# Substitutions in a minibinder against an AraC effector-binding domain

The target is an AraC effector-binding domain-containing protein from Bacteroidota, possibly a single domain of it. Its binding site spans helices, strands and loops, which a 77-residue minibinder meets with two helices.

Target sequence: MNANIEIKEIPTLELAFITQIGHEGLGNAYAKLIQWAAPKGLLKEDSKMATIYHDSFKITDPDKVRMSACLILNEKTEVSGEIGLTTIEKGKFIVGHFEIGIHEFEKSWTGLFIWMNENGYKKAERNPFEIYHNNFNEHPEKIAIVDFYIPIE

Starting binder sequence: DEDDLFEEAIDKLMELVDVIEGDGPSMAFMFAIQEAMELIKVYKSGDKEELEELIEEFEEMKEAFEKYLEEKEEENQ

Backbone model:
């Protein structure tokens, strides 16, 4: 309903991350990222968070899917401890723009993969990810505004 | 100072997220992202009063959610 699907070339992104297994504790991982970033001067008003999925939901138990809570970086950064540094390399992606409730994420991802297959695209051997654009509090209906990214060949 | 208030706000957000996680991890995760982005926005604005208000808001939401969970448990009994 509130989906818009495009093919886009996405530039290289630099990200600080914390890896999590399953959804438990993922919320606190995001809070730890901004706690780490603040004294380093890395936070900007338009800073964005992302989740990278390292395992296929098709063949992996949801509670065992490795995922990374990420903060997108706008400058060269060094990391240590539990905070890692990674990149999303530039490339072609199917990008689905969704304005959905928090319980509709799984259905929406499934729909995007179905759309990929129906339109003859092949997923590349890179990780799908999502980027969050607006906070829930600013939307009158508590709708997440999120872009889902499937890497394609 | 603003950095000390930011750290307090983070601590209160983590406490709130933990309470929400008792109702469901996916709700807690999305709430955490939402509030972290708001917290970044308020922190970068440099407005200490807004940071203090956000801390109070987190505490109020935590108390309200705890009451909601207590009432939910009573209904299930």
């Amino acid at each position: 309903m509130n989906a818009n699907i495009e093919i886009k070339e996405i530039p290289t992104l630099e990200l600080a991350f914390i890896t999590q297994i399953g959804h438990e504790g993922l919320g606190n991982a995001y809070a730890k990222l901004i706690q780490w970033a603040a004294p380093k001067g890395l936070l900007k008003e338009d800073s964005k968070m992302a989740t990278i999925y390292h395992d296929s939901f098709k063949i992996t138990d949801p509670d065992k899917v490795r995922m990374s809570a990420c903060l997108i970086l706008n400058e060269k950064t060094e990391v240590s401890g539990e905070i890692g540094l990674t990149t999303i390399e530039k490339g072609k992606f199917i990008v689905g723009h969704f304005e959905i409730g928090i319980h509709e994420f799984e259905k929406s991802w499934t729909g995007l993969f179905i759309w990929m297959n129906e339109n003859g695209y092949k997923k590349a051997e890179r990780n799908p990810f999502e980027i969050y654009h607006n906070n829930f509090n600013e939307h009158p209906e508590k709708i997440a505004i999120v872009d889902f990214y499937i890497p394609i060949e | 100072d603003e950095d000390d208030l930011f750290e307090e706000a983070i601590d209160k957000l983590m406490e709130l997220v933990d309470v929400i996680e008792g109702d469901g991890p996916s709700m807690a995760f999305m709430f955490a992202i939402q509030e972290a982005m708001e917290l970044i926005k308020v922190y970068k604005s440099g407005d200490k009063e807004e940071l203090e208000e956000l801390i109070e808001e987190f505490e109020e939401m935590k108390e309200a959610f705890e009451k909601y969970l207590e009432e939910k448990e009573e209904e299930n009994q």

Every structure and every effect on binding described here comes from computation, not experiment.

## L39A

Does L39A weaken binding? Yes, it is predicted to. Leu39, in the binder's second helix, rests against target Ile34, whereas the alanine variant cannot be placed reliably. The lost hydrophobic bulk may support the interface or the binder's own fold. The starting design remains the running best.

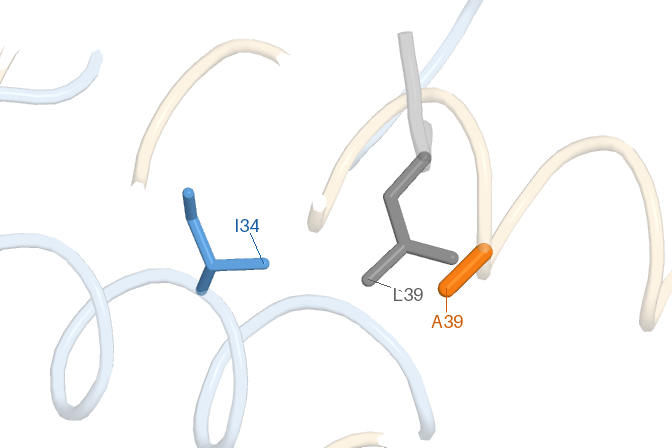
L39A beside target Ile34, with the old side chain gray, the new one orange and the target blue. Dashes in these pictures mark polar contacts in a single prediction; some don't hold up in repeat predictions, and the text doesn't count them.

## G24D

Where does the G24D variant land relative to the running best? Far above it in predicted binding, and it is carried forward. Gly24, in the binder's connecting loop, has no consistent target contact, and aspartate only grazes target His103. So little contact hardly explains the gain; a short polar side chain may instead settle the loop.

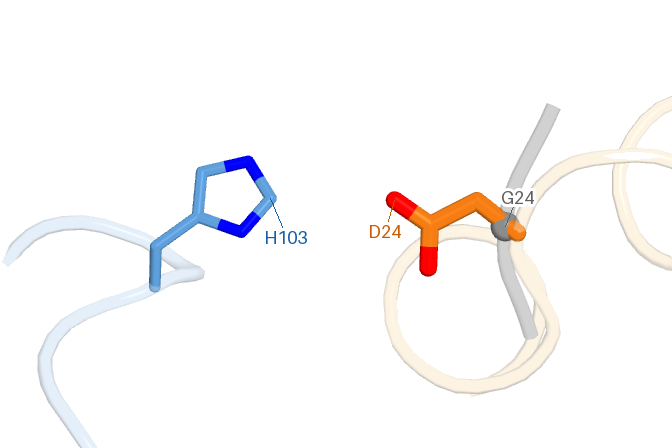
G24D beside target His103.

## S26K

Does S26K confer improved recognition of the target? Yes, predicted recognition improves, and the substitution is kept. Ser26, early in the binder's second helix, only brushes target His23. The longer lysine lies against that histidine and forms a salt bridge with target Glu106, a plausible source of the gain.

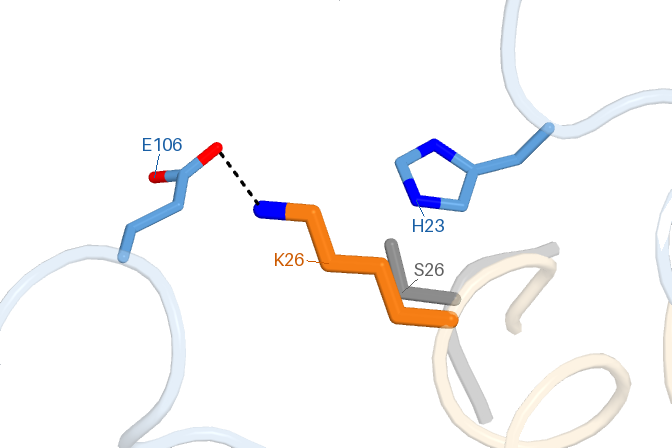
S26K with target His23 and Glu106.

## D24E

Does the D24E variant bind more tightly than the running best? No, predicted binding is far weaker, so Asp24 stays. Both residues skim target His103, but the binder's first helix loses packing against target Ala31, Gln35 and Leu43. With charge unchanged, the extra length may be shifting the loop and helix.

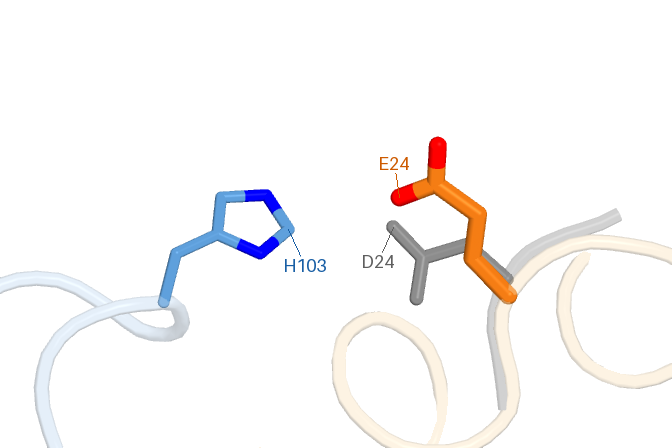
D24E beside target His103.

## E21Y

Assume E21Y is introduced. Is binding predicted to drop? Yes, sharply. Glu21, in the binder's first helix, lies against target Glu24 and hydrogen-bonds to the backbone of target Gly25. With tyrosine, no dependable binding arrangement emerges, suggesting that a bulky ring cannot replace the carboxylate against this loop.

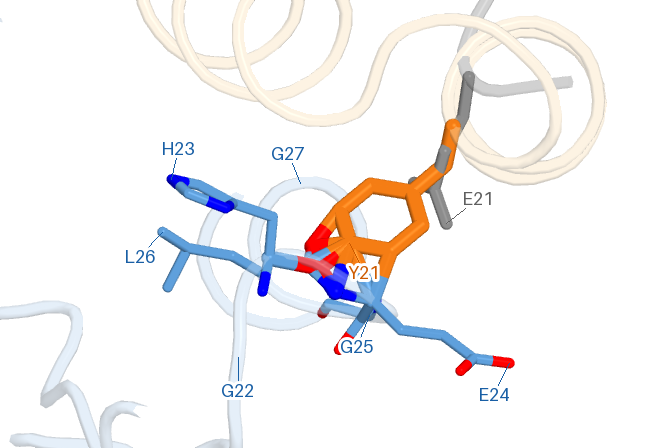
E21Y with the target stretch from Gly22 to Gly27.

## K44V

Does K44V make the binder–target association less stable? No, the modelled association becomes more stable, making this the running best. Binder Lys44, in the second helix, contacts target Leu43, Lys44 and Glu45. Valine keeps that packing but gives up a hydrogen bond to the Leu43 backbone, while binder Leu39 regains contact with target Ile34. A compact, uncharged side chain may fit better beside the target's lysine.

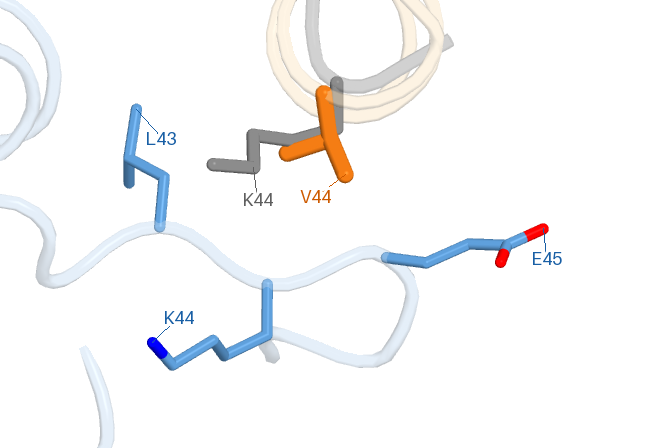
Binder K44V with target Leu43, Lys44 and Glu45.

## L13Y

Does L13Y weaken binding? Yes, the predicted loss is large. Leu13, in the binder's first helix, scarcely reaches target Ala31. Tyrosine meets it more fully, but contacts elsewhere with target Asn28, Tyr30 and Ile34 disappear. The ring may push the binder out of position.

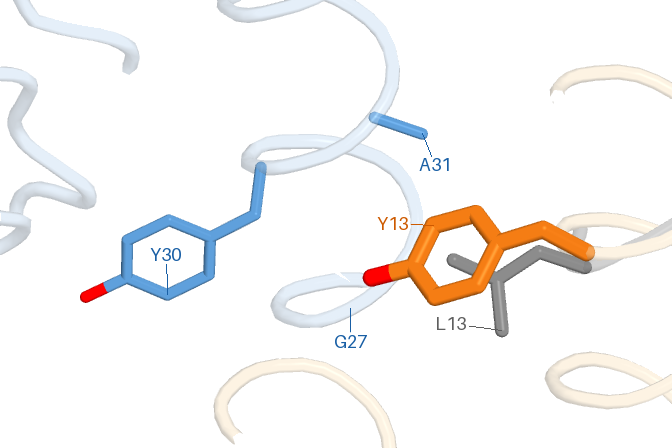
L13Y with target Gly27, Tyr30 and Ala31.

## F29S

Where does the F29S variant land relative to the running best? On par in the prediction, so Phe29 stays. This second-helix binder residue touches target His23, Leu26 and Tyr30, and serine retains only Leu26. Binder Pro25 picks up His23, which may partly compensate for the missing ring.

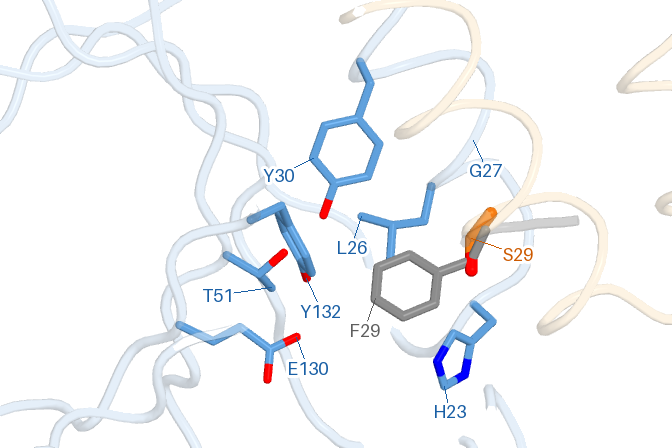
F29S with target residues including His23, Leu26, Tyr30 and Tyr132.

## D24N

Does D24N confer improved recognition of the target? No, predicted recognition is about the same, and Asp24 is retained. In the running best, this binder residue now hydrogen-bonds to target His103. Asparagine makes no lasting contact, though binder Glu38 gains a hydrogen bond to target Asn137. Size and shape appear to matter more here than charge.

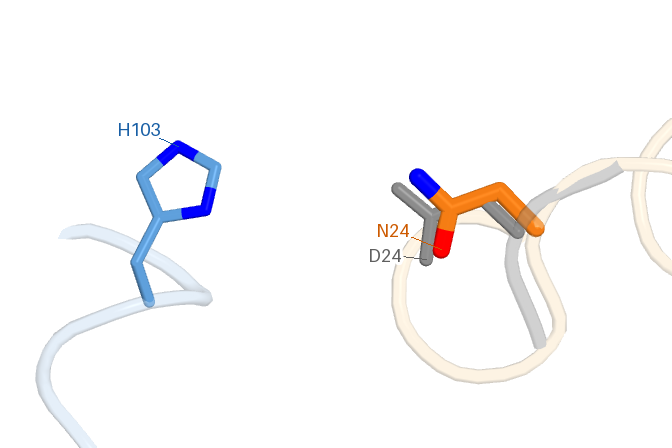
D24N beside target His103.

## V44W

Does the V44W variant bind more tightly than the running best? No, computed binding is weaker. Tryptophan keeps valine's contacts with target Lys44 and Glu45 but loses target Leu43. The large ring probably fits this loop less well, despite being hydrophobic.

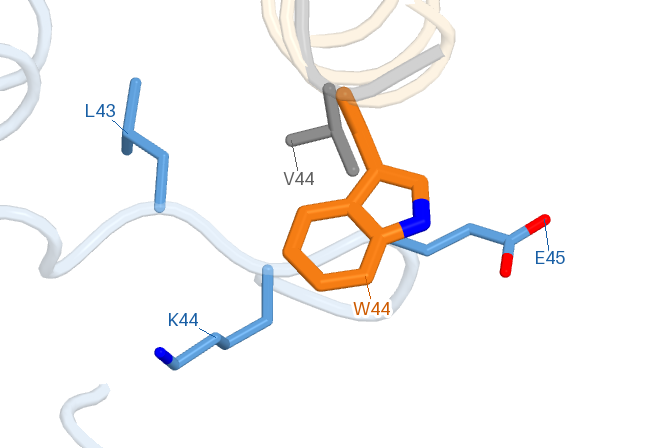
Binder V44W with target Leu43, Lys44 and Glu45.

## E7D

Suppose E7D is introduced. Is binding predicted to drop? No, it stays about level, and Glu7 remains. In the binder's first helix, the shorter aspartate loses glutamate's hydrogen bond to target Gln35. Binder Asp11 forms one instead, which may offset the loss.

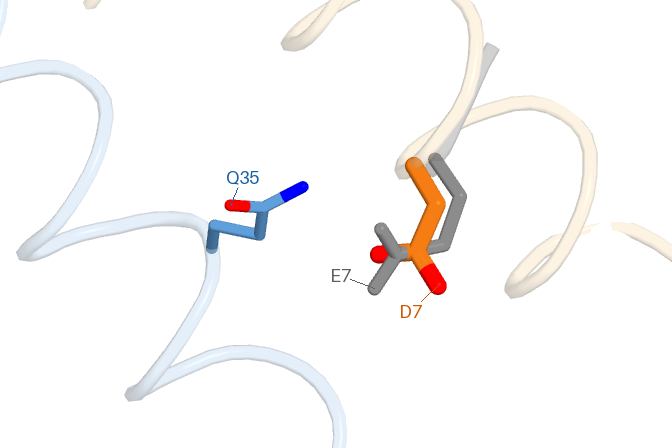
E7D beside target Gln35.

## M27R

Does M27R make the association less stable? No, modelled stability is about the same. Met27, in the binder's second helix, only grazes target Ile102. Arginine rests against it more fully, but the added contact brings no clear benefit and Met27 stays.

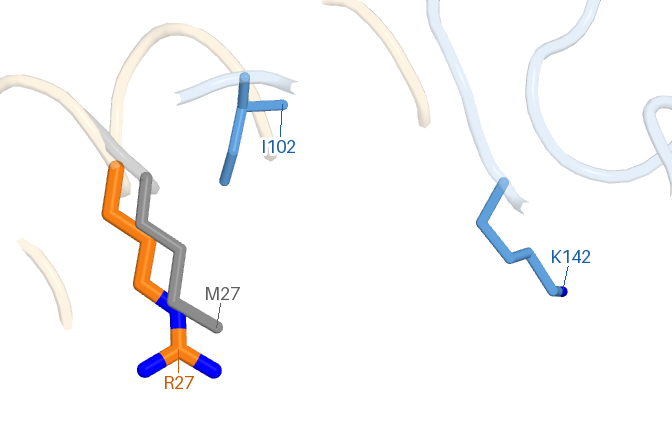
M27R with target Ile102 and Lys142.

## A32N

Does A32N weaken binding? Yes, according to the prediction. Ala32, in the binder's second helix, sits against target Gly27. Asparagine adds hydrogen bonds to the backbone of target Gly27, Tyr30 and Ala31, but these may not repay the cost of fitting a larger, polar group into a tight space.

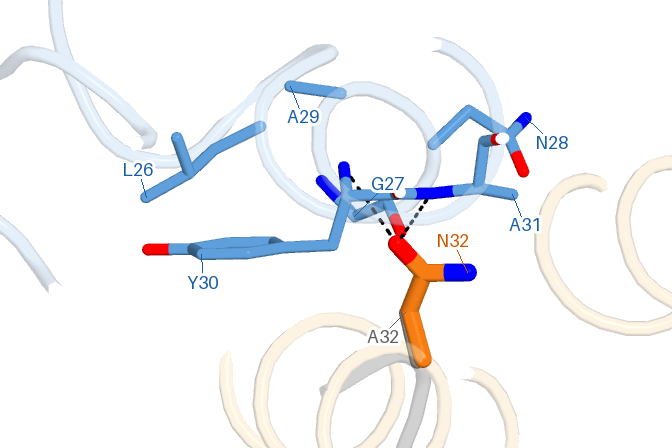
A32N with the target stretch from Leu26 to Ala31.

## L13D

Where does the L13D variant land relative to the running best? Far below it in predicted binding. Leucine makes only glancing contact with target Ala31, yet with aspartate the binder has no reliable placement. Leucine may support the binder's own helix packing, which a charge would disrupt.

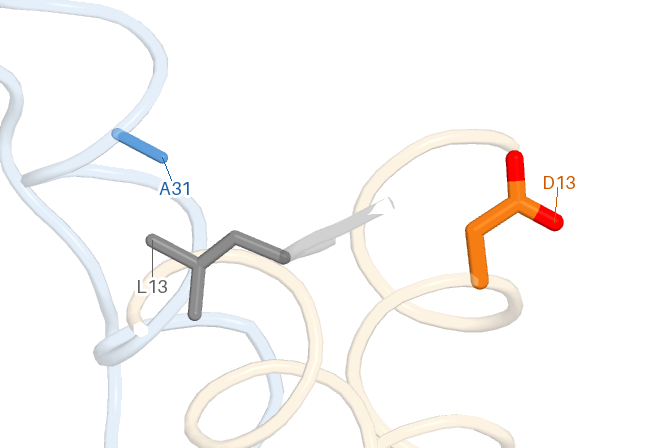
L13D beside target Ala31, with the variant laid onto the earlier design's pose.

## A32L

Does A32L confer improved recognition of the target? No, predicted recognition worsens greatly. Leucine still touches target Gly27, but the binder's first helix loses contacts with target Gly27, Lys32 and Gln35. The added bulk probably wedges the surfaces apart.

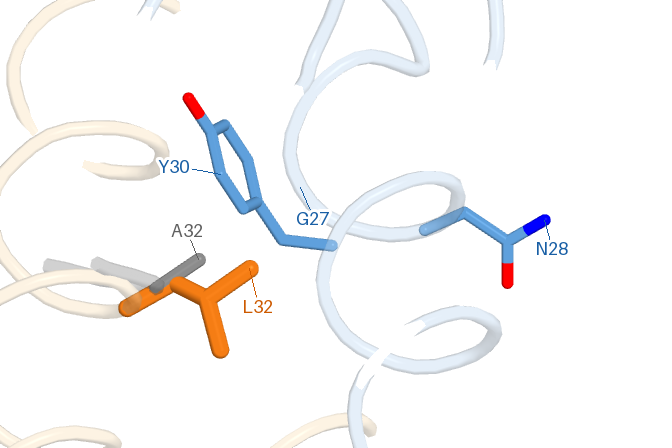
A32L with target Gly27, Asn28 and Tyr30.

## A32P

Does the A32P variant bind more tightly than the running best? No, it is expected to bind far more weakly. Contact with target Gly27 persists, but binder Val17 loses target Asn28 and binder Ile40 loses target Ser47. Proline lacks a backbone amide hydrogen and likely distorts the helix, so Ala32 stays.

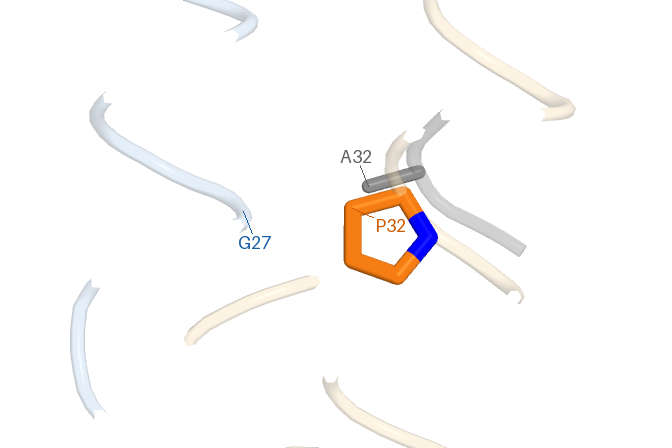
A32P beside target Gly27.

## E21D

Assume E21D is introduced. Is binding predicted to drop? No, it holds roughly level, and Glu21 remains. Aspartate preserves the packing against target Glu24 and the hydrogen bond to the target's Gly25 backbone. It also avoids a close approach to Glu24's negative charge, without evident benefit.

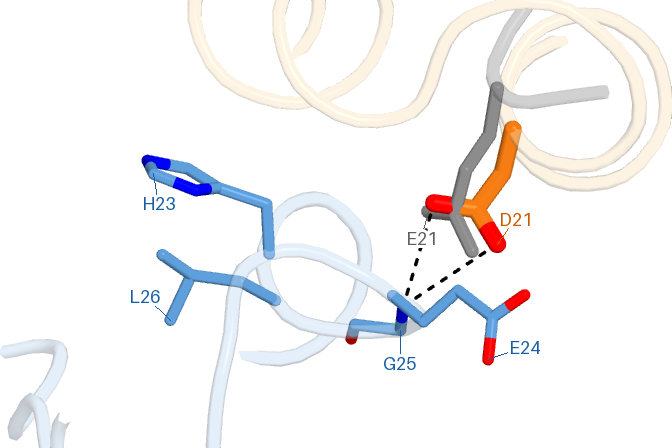
E21D with target His23, Glu24, Gly25 and Leu26.

## I40V

Does I40V make the association less stable? No, computed stability is much the same, and Ile40 stays. This second-helix binder residue contacts target Ile34, Leu43 and Ser47. Valine loses the serine but keeps both hydrophobic partners, which appears sufficient.

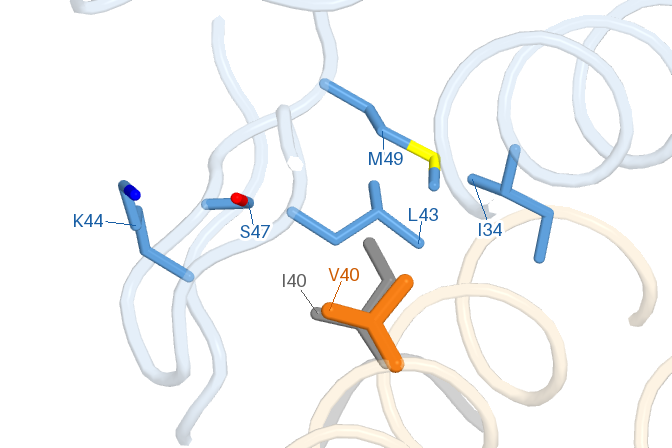
I40V with target residues including Ile34, Leu43 and Ser47.

## L39K

Does L39K weaken binding? Yes, severely in the prediction. Binder Leu39 lies against target Ile34, while the lysine variant finds no trustworthy placement. A charged group probably suits this hydrophobic spot even less than alanine does.

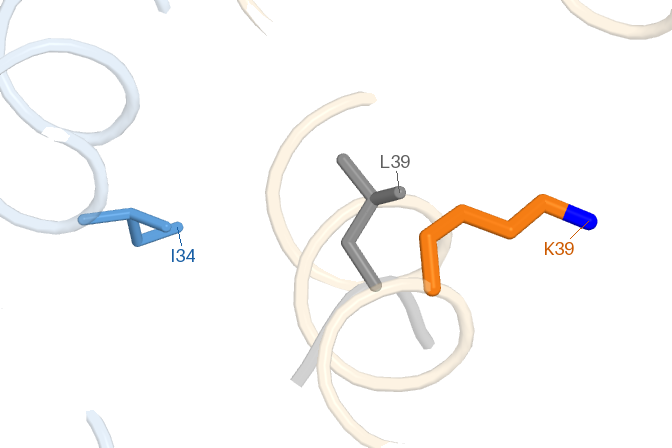
L39K beside target Ile34.

## The final design

The best design overall carries G24D, S26K and K44V. It is predicted to bind far better than the starting design, and its interface is modelled with confidence.

Final binder sequence: DEDDLFEEAIDKLMELVDVIEGDDPKMAFMFAIQEAMELIKVYVSGDKEELEELIEEFEEMKEAFEKYLEEKEEENQ

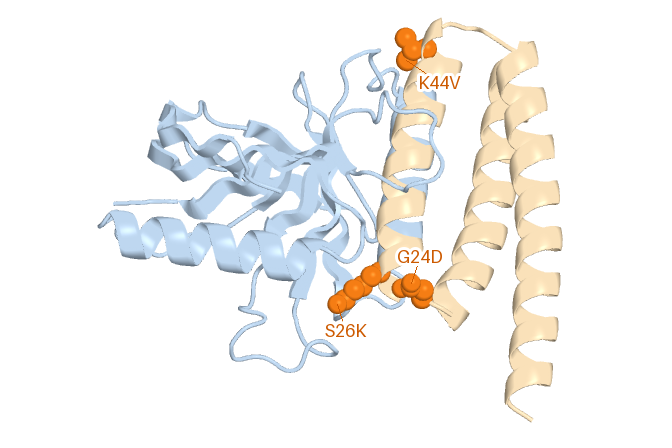
The final complex, with the target pale blue, the binder pale orange and the side chains changed by G24D, S26K and K44V as orange spheres.

## What does this target want from a binder?

The predictions favor a largely hydrophobic face with polar contacts alongside. Binder Phe6, Ile10, Leu39 and Ile40 gather around target Ile34, Met14 and Val17 meet target Asn28, and Met30, Ile33 and Met37 surround target Tyr132. Of these, only positions 39 and 40 are varied: the first prefers leucine to alanine or lysine, while the second accepts isoleucine or valine.

Elsewhere on the binder, the predictions favor leucine at 13, an acidic residue at 21 to reach the target's Gly25 backbone, and aspartate or asparagine at 24. They also favor lysine at 26 opposite target Glu106, alanine at 32 against target Gly27, and compact valine at 44 against target Leu43. Positions 7, 27 and 29 tolerate the substitutions tried.

They disfavor large rings at binder positions 13, 21 and 44, aspartate at 13, glycine or glutamate at 24, and added bulk or proline at 32. Extra contacts alone are a poor guide, since a side chain that gains them locally can cost the binder its fit elsewhere.